# Tuning a nanobody against a cis-CaaD-like tautomerase

The target is a tautomerase cis-CaaD-like domain-containing protein from Mycobacteriales.

Target sequence: MPFYQCLVPAGSLSVDTRAALAEAITDVHSTVTGAPRGFVNVLFVEYDPAAYFTAGKPNACSVINGNIRAGRDRETRARLLTELSRSWLSITGQDARSLLIGLNDVDPTSIMEAGLIMPAPGEEAEWLERNRHVLGELLCSQ

Starting nanobody, numbered sequentially: DVQLQASGGGSVQAGGSLRLSCVASQNIDEPVNMGWYRQVPGSQRERVALILGGFPFLAGSVEGRFTISRDNAKNSIYLQMNNLKPEDSAVYYCRAIKKKLYWGQGTQVTVSS

In silico complex, binder last:
Amino acid sequence: MPFYQCLVPAGSLSVDTRAALAEAITDVHSTVTGAPRGFVNVLFVEYDPAAYFTAGKPNACSVINGNIRAGRDRETRARLLTELSRSWLSITGQDARSLLIGLNDVDPTSIMEAGLIMPAPGEEAEWLERNRHVLGELLCSQ
Amino acid sequence: DVQLQASGGGSVQAGGSLRLSCVASQNIDEPVNMGWYRQVPGSQRERVALILGGFPFLAGSVEGRFTISRDNAKNSIYLQMNNLKPEDSAVYYCRAIKKKLYWGQGTQVTVSS
């Protein structure tokens, strides 16, 4: 966790561009929040361009649906949104009106990753120590 | 297409310094980020340093010893490596993100005790 779902019109992004976007999203999240890169997940889902509507009219857009651990403050969320948008638009060349980004706060105790329920806020250090044998690879994948 | 040329590697005694350079061949105006990665045989590449939005970030293992900088006029980034340790021995790669990922060829850094 985090988990970023990137919904994009089919054929709008090459495989190489998706790889560049996944890396950029990982860099933005890890540098802005301090989270280890090994916990950043990015998924691309292609959709039929005819299936997206704005104001009742066809309008194919890119959508980033970011699920992040709750407890980030307003400034951090705003910086995530800003840097995610800048990175996406710079890489794709898309117009800002063709990109929608949403961030959802997720209670950490409602998250399972690597077979572990995530710690409540403030319990991260003890949880990391207790689970080092499972988490070692994720923490070293920078 | 962009080509990245990494240089400045070599052999040095522990406690020494090296300066790595990465020069973009062309068309590297305003990449999303540029950074340095390193790899020891049998391991995955790990991030060492990154410039994102003009702001530097260092991996914890090198913080206080390494510095990343950029010279836009020369399309270059640099990694100043001070107080080198044997565990810093690796092949160092530069990377840029633009329309896709661009990797430089590695430059070997060897630190002897």

Every structure here, and every gain, loss or neutral effect, is a computational estimate rather than a measurement.

## Design 1: N33G, L50R, R95T, L101Y

The modelled interaction gets far weaker, so the starting nanobody remains the reference. There, N33 (CDR1) hydrogen-bonds to target D27, which L50 (CDR2) also touches. In CDR3, R95 forms salt bridges with target E23 and D27, and L101 rests on target A20 and E23. The variant has no reliable pose, plausibly because both acids lose their established partners.

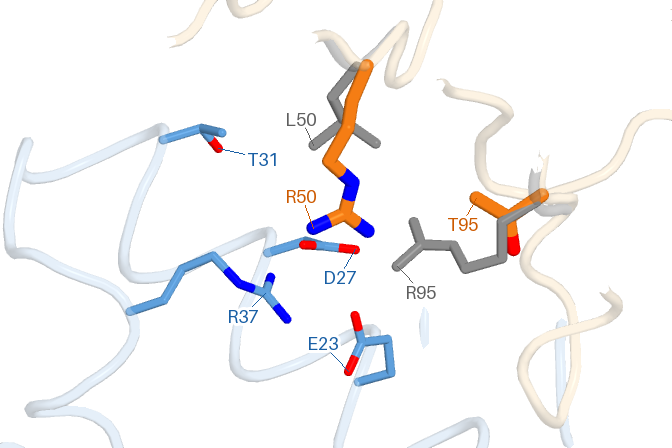
L50R and R95T overlaid on the reference pose, with old side chains gray, new ones orange, and target E23, D27, T31 and R37 blue. Only one of the repeated predictions is pictured each time, with dashes for its possible hydrogen bonds; only those that persist from model to model count as bonds in the text.

## Design 2: L52H, R95L

This pair is predicted to be very harmful. Histidine puts a polar ring where L52 (CDR2) meets hydrophobic target V28, and leucine cannot replace the salt bridges of R95. Either could explain why no dependable binding geometry emerges.

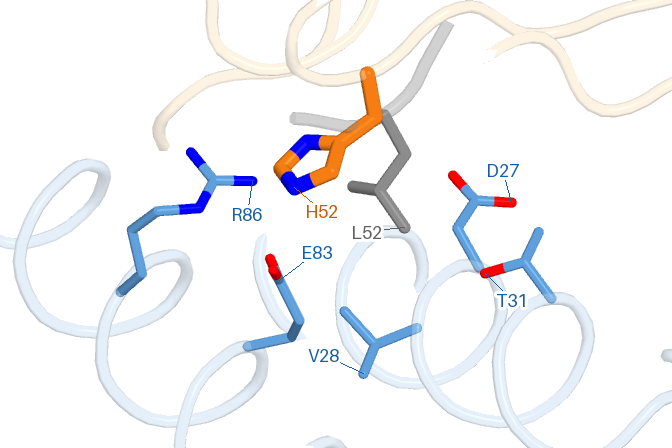
L52H overlaid on the reference pose near target D27, V28 and E83.

## Design 3: G53D, K98G

Superior by the score, this design becomes the reference. G53 (CDR2) only grazes target R86, whereas aspartate forms a salt bridge with it and also lies against target E83. The attraction may outweigh the repulsion from that nearby acid, although K98G could contribute too. Position 98 (CDR3) brushes target A20 and I91 with either residue.

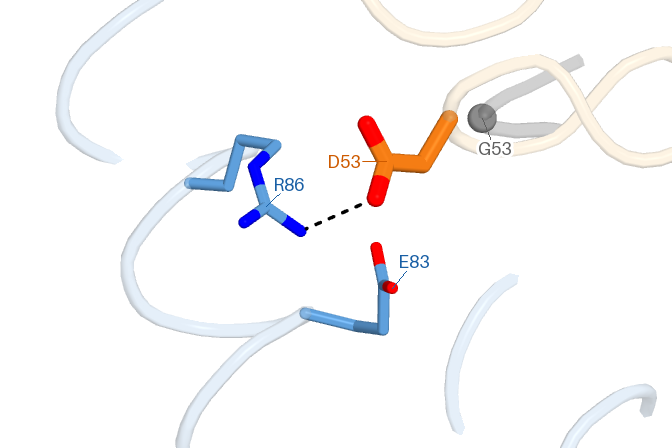
G53D beside target E83 and R86.

## Design 4: K100E, L101M

These CDR3 mutations are expected to reduce affinity sharply. Position 100 stays against target D16, but now places one negative charge beside another. Methionine keeps the leucine's contacts with target A19, A20 and E23, so repulsion is the likelier cause.

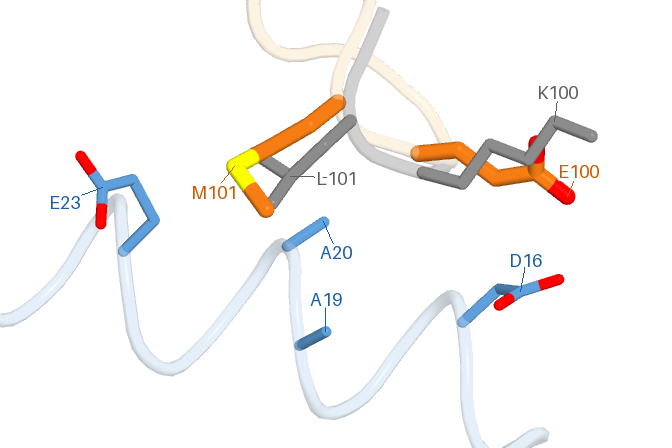
K100E and L101M with target D16, A19, A20 and E23.

## Design 5: V32T, F57Q, R95L, L101Y

The result is far inferior by the score. Polar groups arrive where V32 (CDR1) meets target S87 and I91 and where F57 (CDR2) covers target T31. The R95 salt bridges are also removed, and position 101 grows bulkier. With no trustworthy pose, these possible costs cannot be separated.

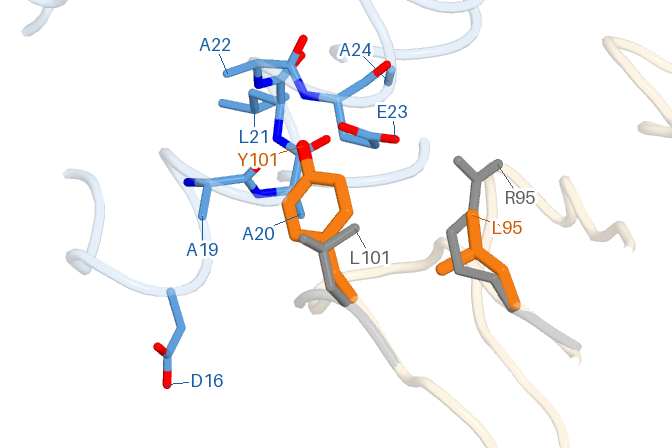
R95L and L101Y overlaid on the reference pose near target A19, A20 and E23.

## Design 6: N33F, L50M, F57L, R95Y

Predicted affinity falls steeply. In the reference, N33 and R95 give target D27 a hydrogen bond and a countercharge, while L50 and F57 lie against target T31. The variant cannot be placed with confidence. Surrounding a carboxylate with uncharged rings probably excludes water without offering enough in return.

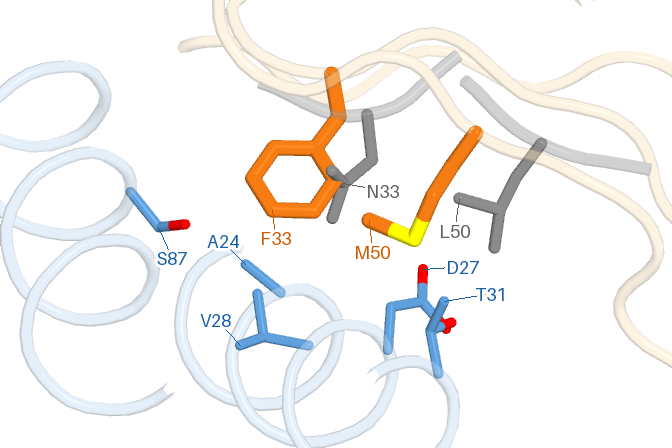
N33F and L50M near target A24, D27 and T31.

## Design 7: E30D, L101I

The modelled interaction gets much stronger, and both mutations carry forward. Position 30 (CDR1) loses its backbone hydrogen bond to target S90, which binder V32 now touches. Isoleucine at 101 keeps target A20 and E23 but lets go of A19. These modest shifts do not explain so large a gain.

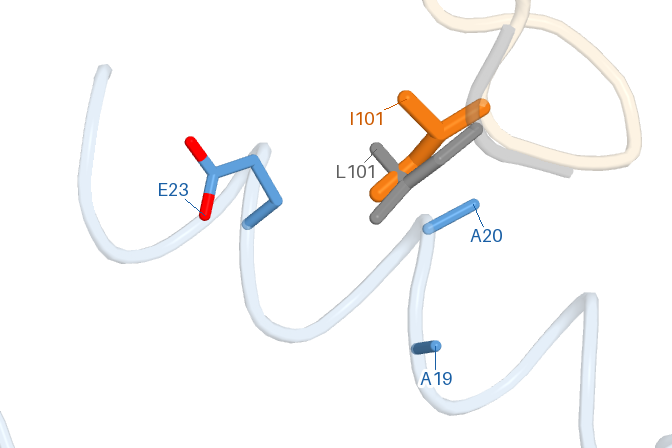
L101I against target A19, A20 and E23.

## Design 8: P31F, V32A, I97L, K100R

Together these are predicted to be helpful, giving a new reference. In CDR1, the backbone of A32 hydrogen-bonds to target R86 and S90, and D30 regains its bond to S90, while F31 hardly touches the target. Removing proline and shrinking its neighbor may let the backbone settle closer. In CDR3, L97 retains target E23 and A24 but loses A20 and I91, and R100 stays against target D16.

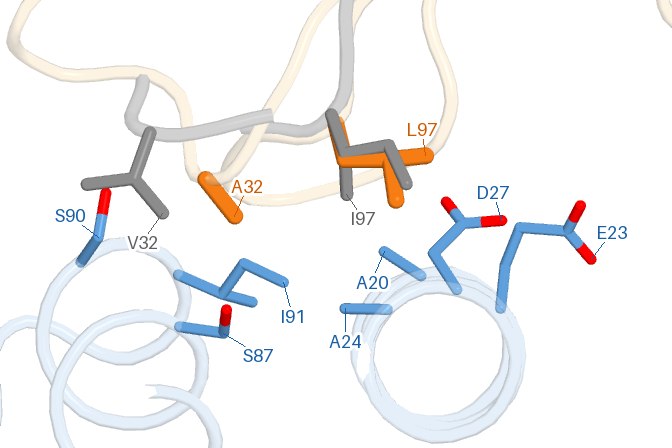
V32A and I97L with target E23, A24, S87, S90 and I91.

## Design 9: A32L, L50I, L97M, R100Y

A large reduction in affinity is expected. No convincing pose is found, but leucine may crowd the spot that A32 occupies against target S87 and I91. Tyrosine also removes the positive charge beside target D16, and the other two mutations reshape side chains facing target E23, A24 and D27.

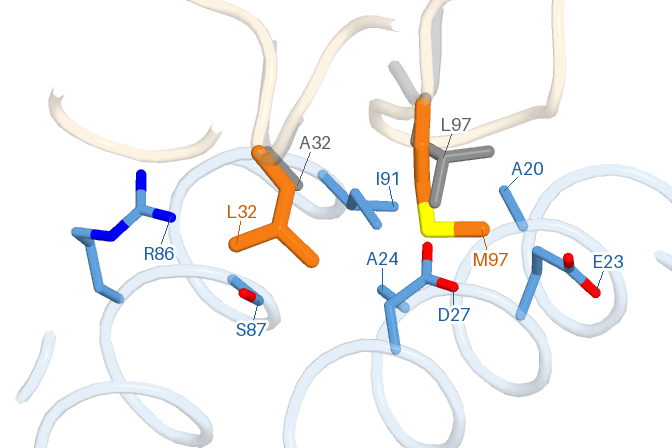
A32L and L97M overlaid on the reference pose near target E23, A24, S87 and I91.

## Design 10: R95E, I101Y

By the score, this design is greatly inferior. The nanobody adopts a different pose: E95 has no stable partner, and position 101 leaves target A19 and A20 for target S30, T31 and R37. In the old pose, glutamate would face target E23 and D27, so repulsion may drive the move.

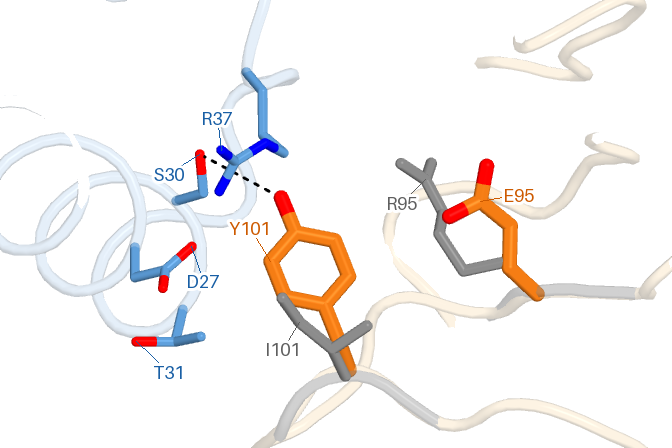
R95E and I101Y near target D27, S30, T31 and R37, with the reference overlaid on the new pose.

## Design 11: L52F, D53Q

This CDR2 pair is predicted to be severely harmful. L52 fits among target D27, V28 and E83, where a rigid ring may be too large, and neutral glutamine cannot keep the salt bridge to target R86. The variant's placement is too uncertain to confirm either idea.

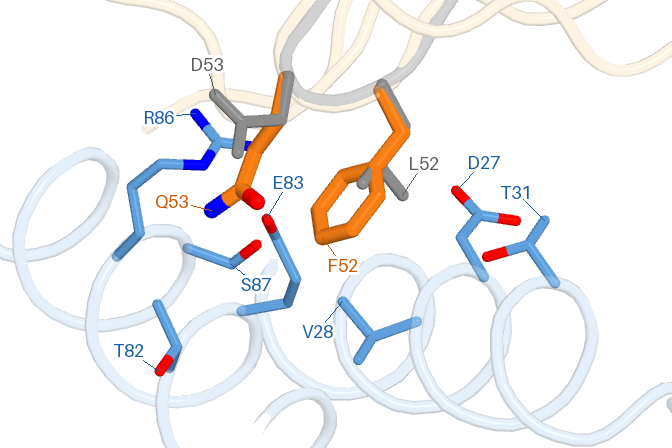
L52F and D53Q overlaid on the reference pose near target V28, E83 and R86.

## Design 12: F31H, L50Y, L52Q, G98M

The modelled interaction weakens greatly. Y50 adds hydrogen bonds to target T31 and the backbone of D27, Q52 trades leucine's packing for a bond to target S87, and positions 31 and 98 remain peripheral. Meanwhile, the backbone bonds from D30 to target S90 and from A32 to target R86 disappear. New hydrogen bonds apparently do not repay the disturbed fit.

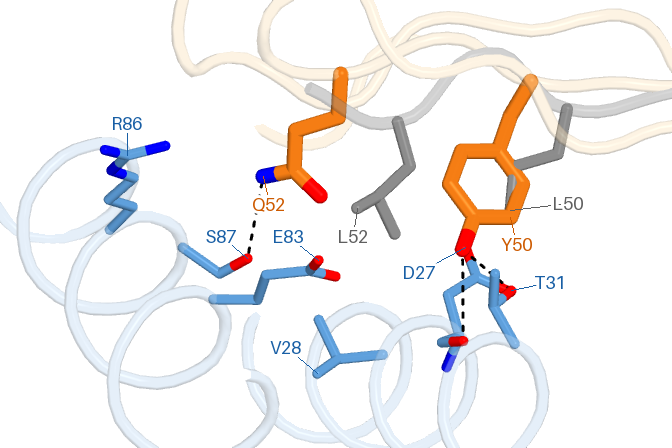
L50Y and L52Q with target D27, V28, T31 and S87.

## Design 13: N33S, L52D, D53G, F57L

This set is expected to reduce affinity drastically. The pose changes, and these positions abandon target D27, V28, T31 and R86, with D52 hydrogen-bonding to target S14 and T17 instead. An aspartate between target D27 and E83 would probably be repelled, especially with no neighboring salt bridge to hold the loop.

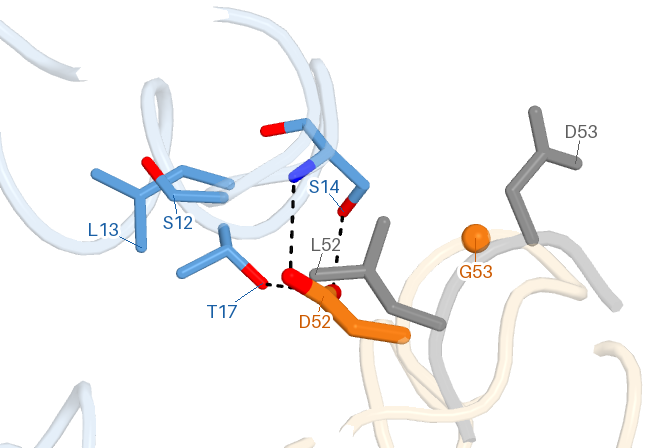
L52D and D53G near target S14 and T17, with the reference overlaid on the new pose.

## Design 14: K99G, R100K

These CDR3 mutations are predicted to be harmless but bring no clear gain, so the reference stands. Position 99 hydrogen-bonds to target T17 through its backbone, which glycine can do too. Lysine at 100 preserves both the positive charge and the contact with target D16.

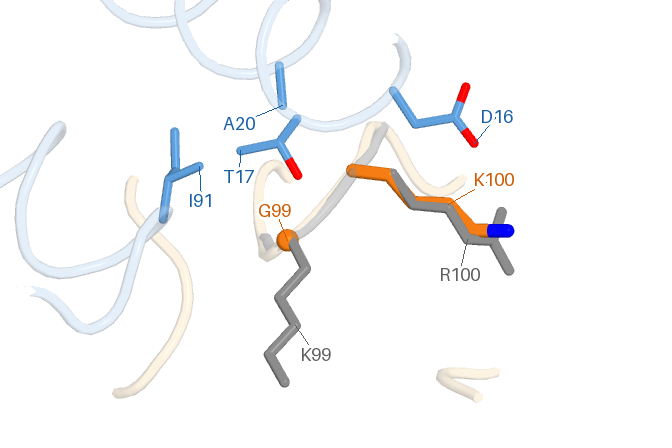
K99G and R100K beside target D16 and T17.

## Design 15: F57V, R95K, R100F, I101L

The combination is far inferior by the score. K95 pairs with target E23 alone, whereas arginine's broader head also reaches D27. F100 still touches target D16 but offers no charge, V57 stays on target T31, and L101 trades target A19 for E23. Poorer charge pairing is one plausible cause.

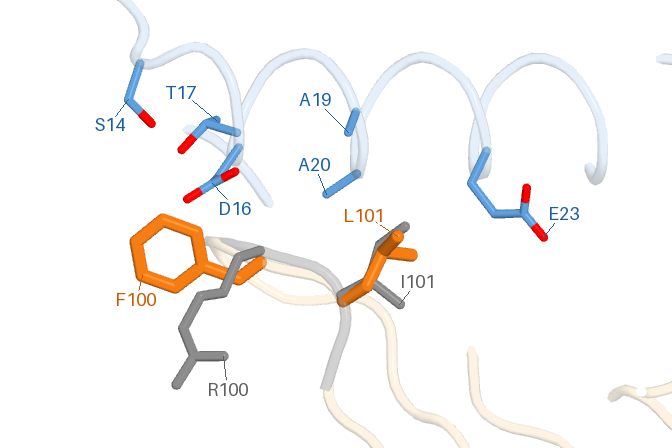
R100F and I101L with target D16, A19, A20 and E23.

## Design 16: L97Y, I101Y

The two tyrosines are predicted to be highly harmful. L97 and I101 lie against a target helix presenting A19, A20 and A24. Alanines allow a close approach that may leave no room for rings, consistent with the lack of a credible pose.

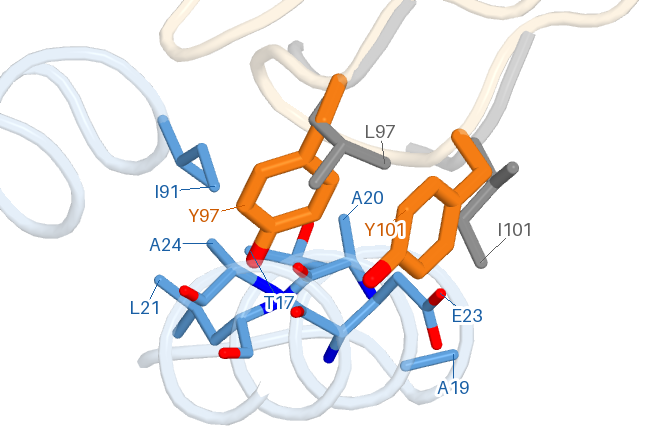
L97Y and I101Y overlaid on the reference pose near target A19, A20, E23 and A24.

## Design 17: F57M, I101V

Expected affinity drops a long way. Methionine maintains the contact with target T31, but the shorter valine loses its hold on target A19 and A20, and K99 loses its bond to target T17. This suggests a loosened CDR3, though F57M may share the cost.

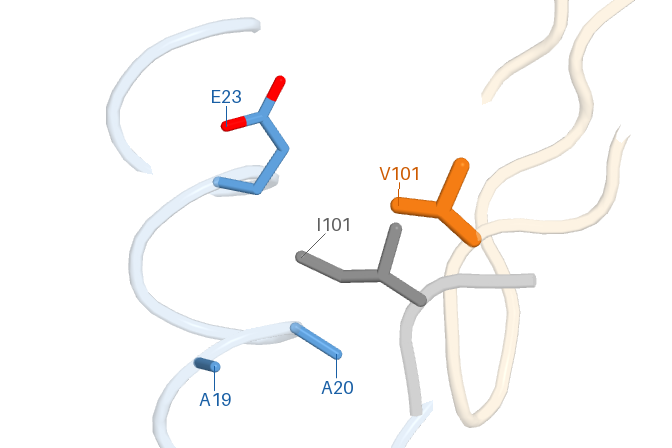
I101V near target A19, A20 and E23.

## What this target wants

Design 8 is the best overall, far superior to the start by the score. It carries E30D, P31F, V32A, G53D, I97L, K98G, K100R and L101I.

Final sequence: DVQLQASGGGSVQAGGSLRLSCVASQNIDDFANMGWYRQVPGSQRERVALILDGFPFLAGSVEGRFTISRDNAKNSIYLQMNNLKPEDSAVYYCRALGKRIYWGQGTQVTVSS

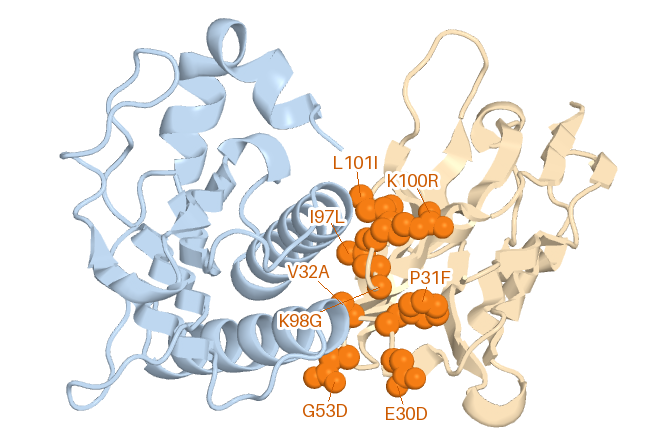
The final complex, with the target pale blue, the nanobody pale orange and the mutated side chains as orange spheres.

Because mutations were always made in groups, single-position preferences are inferences. The predictions favor complementary polar partners: arginine at 95 for target E23 and D27, asparagine at 33 for D27, aspartate at 53 for target R86, and lysine or arginine at 100 beside target D16.

Around these, they favor closely fitted hydrophobic residues: leucines at 50 and 52 near target D27 and V28, phenylalanine at 57 on target T31, and leucine or isoleucine at 97 with isoleucine at 101 along the target's alanines. A small residue at 32 appears to suit backbone bonding to target R86 and S90, while position 99 seems to need only its backbone.

The predictions argue against replacing R95, placing acids at 52 or 100, making 52 polar or aromatic, enlarging 32, putting rings at 97 or 101, and shortening 101 to valine.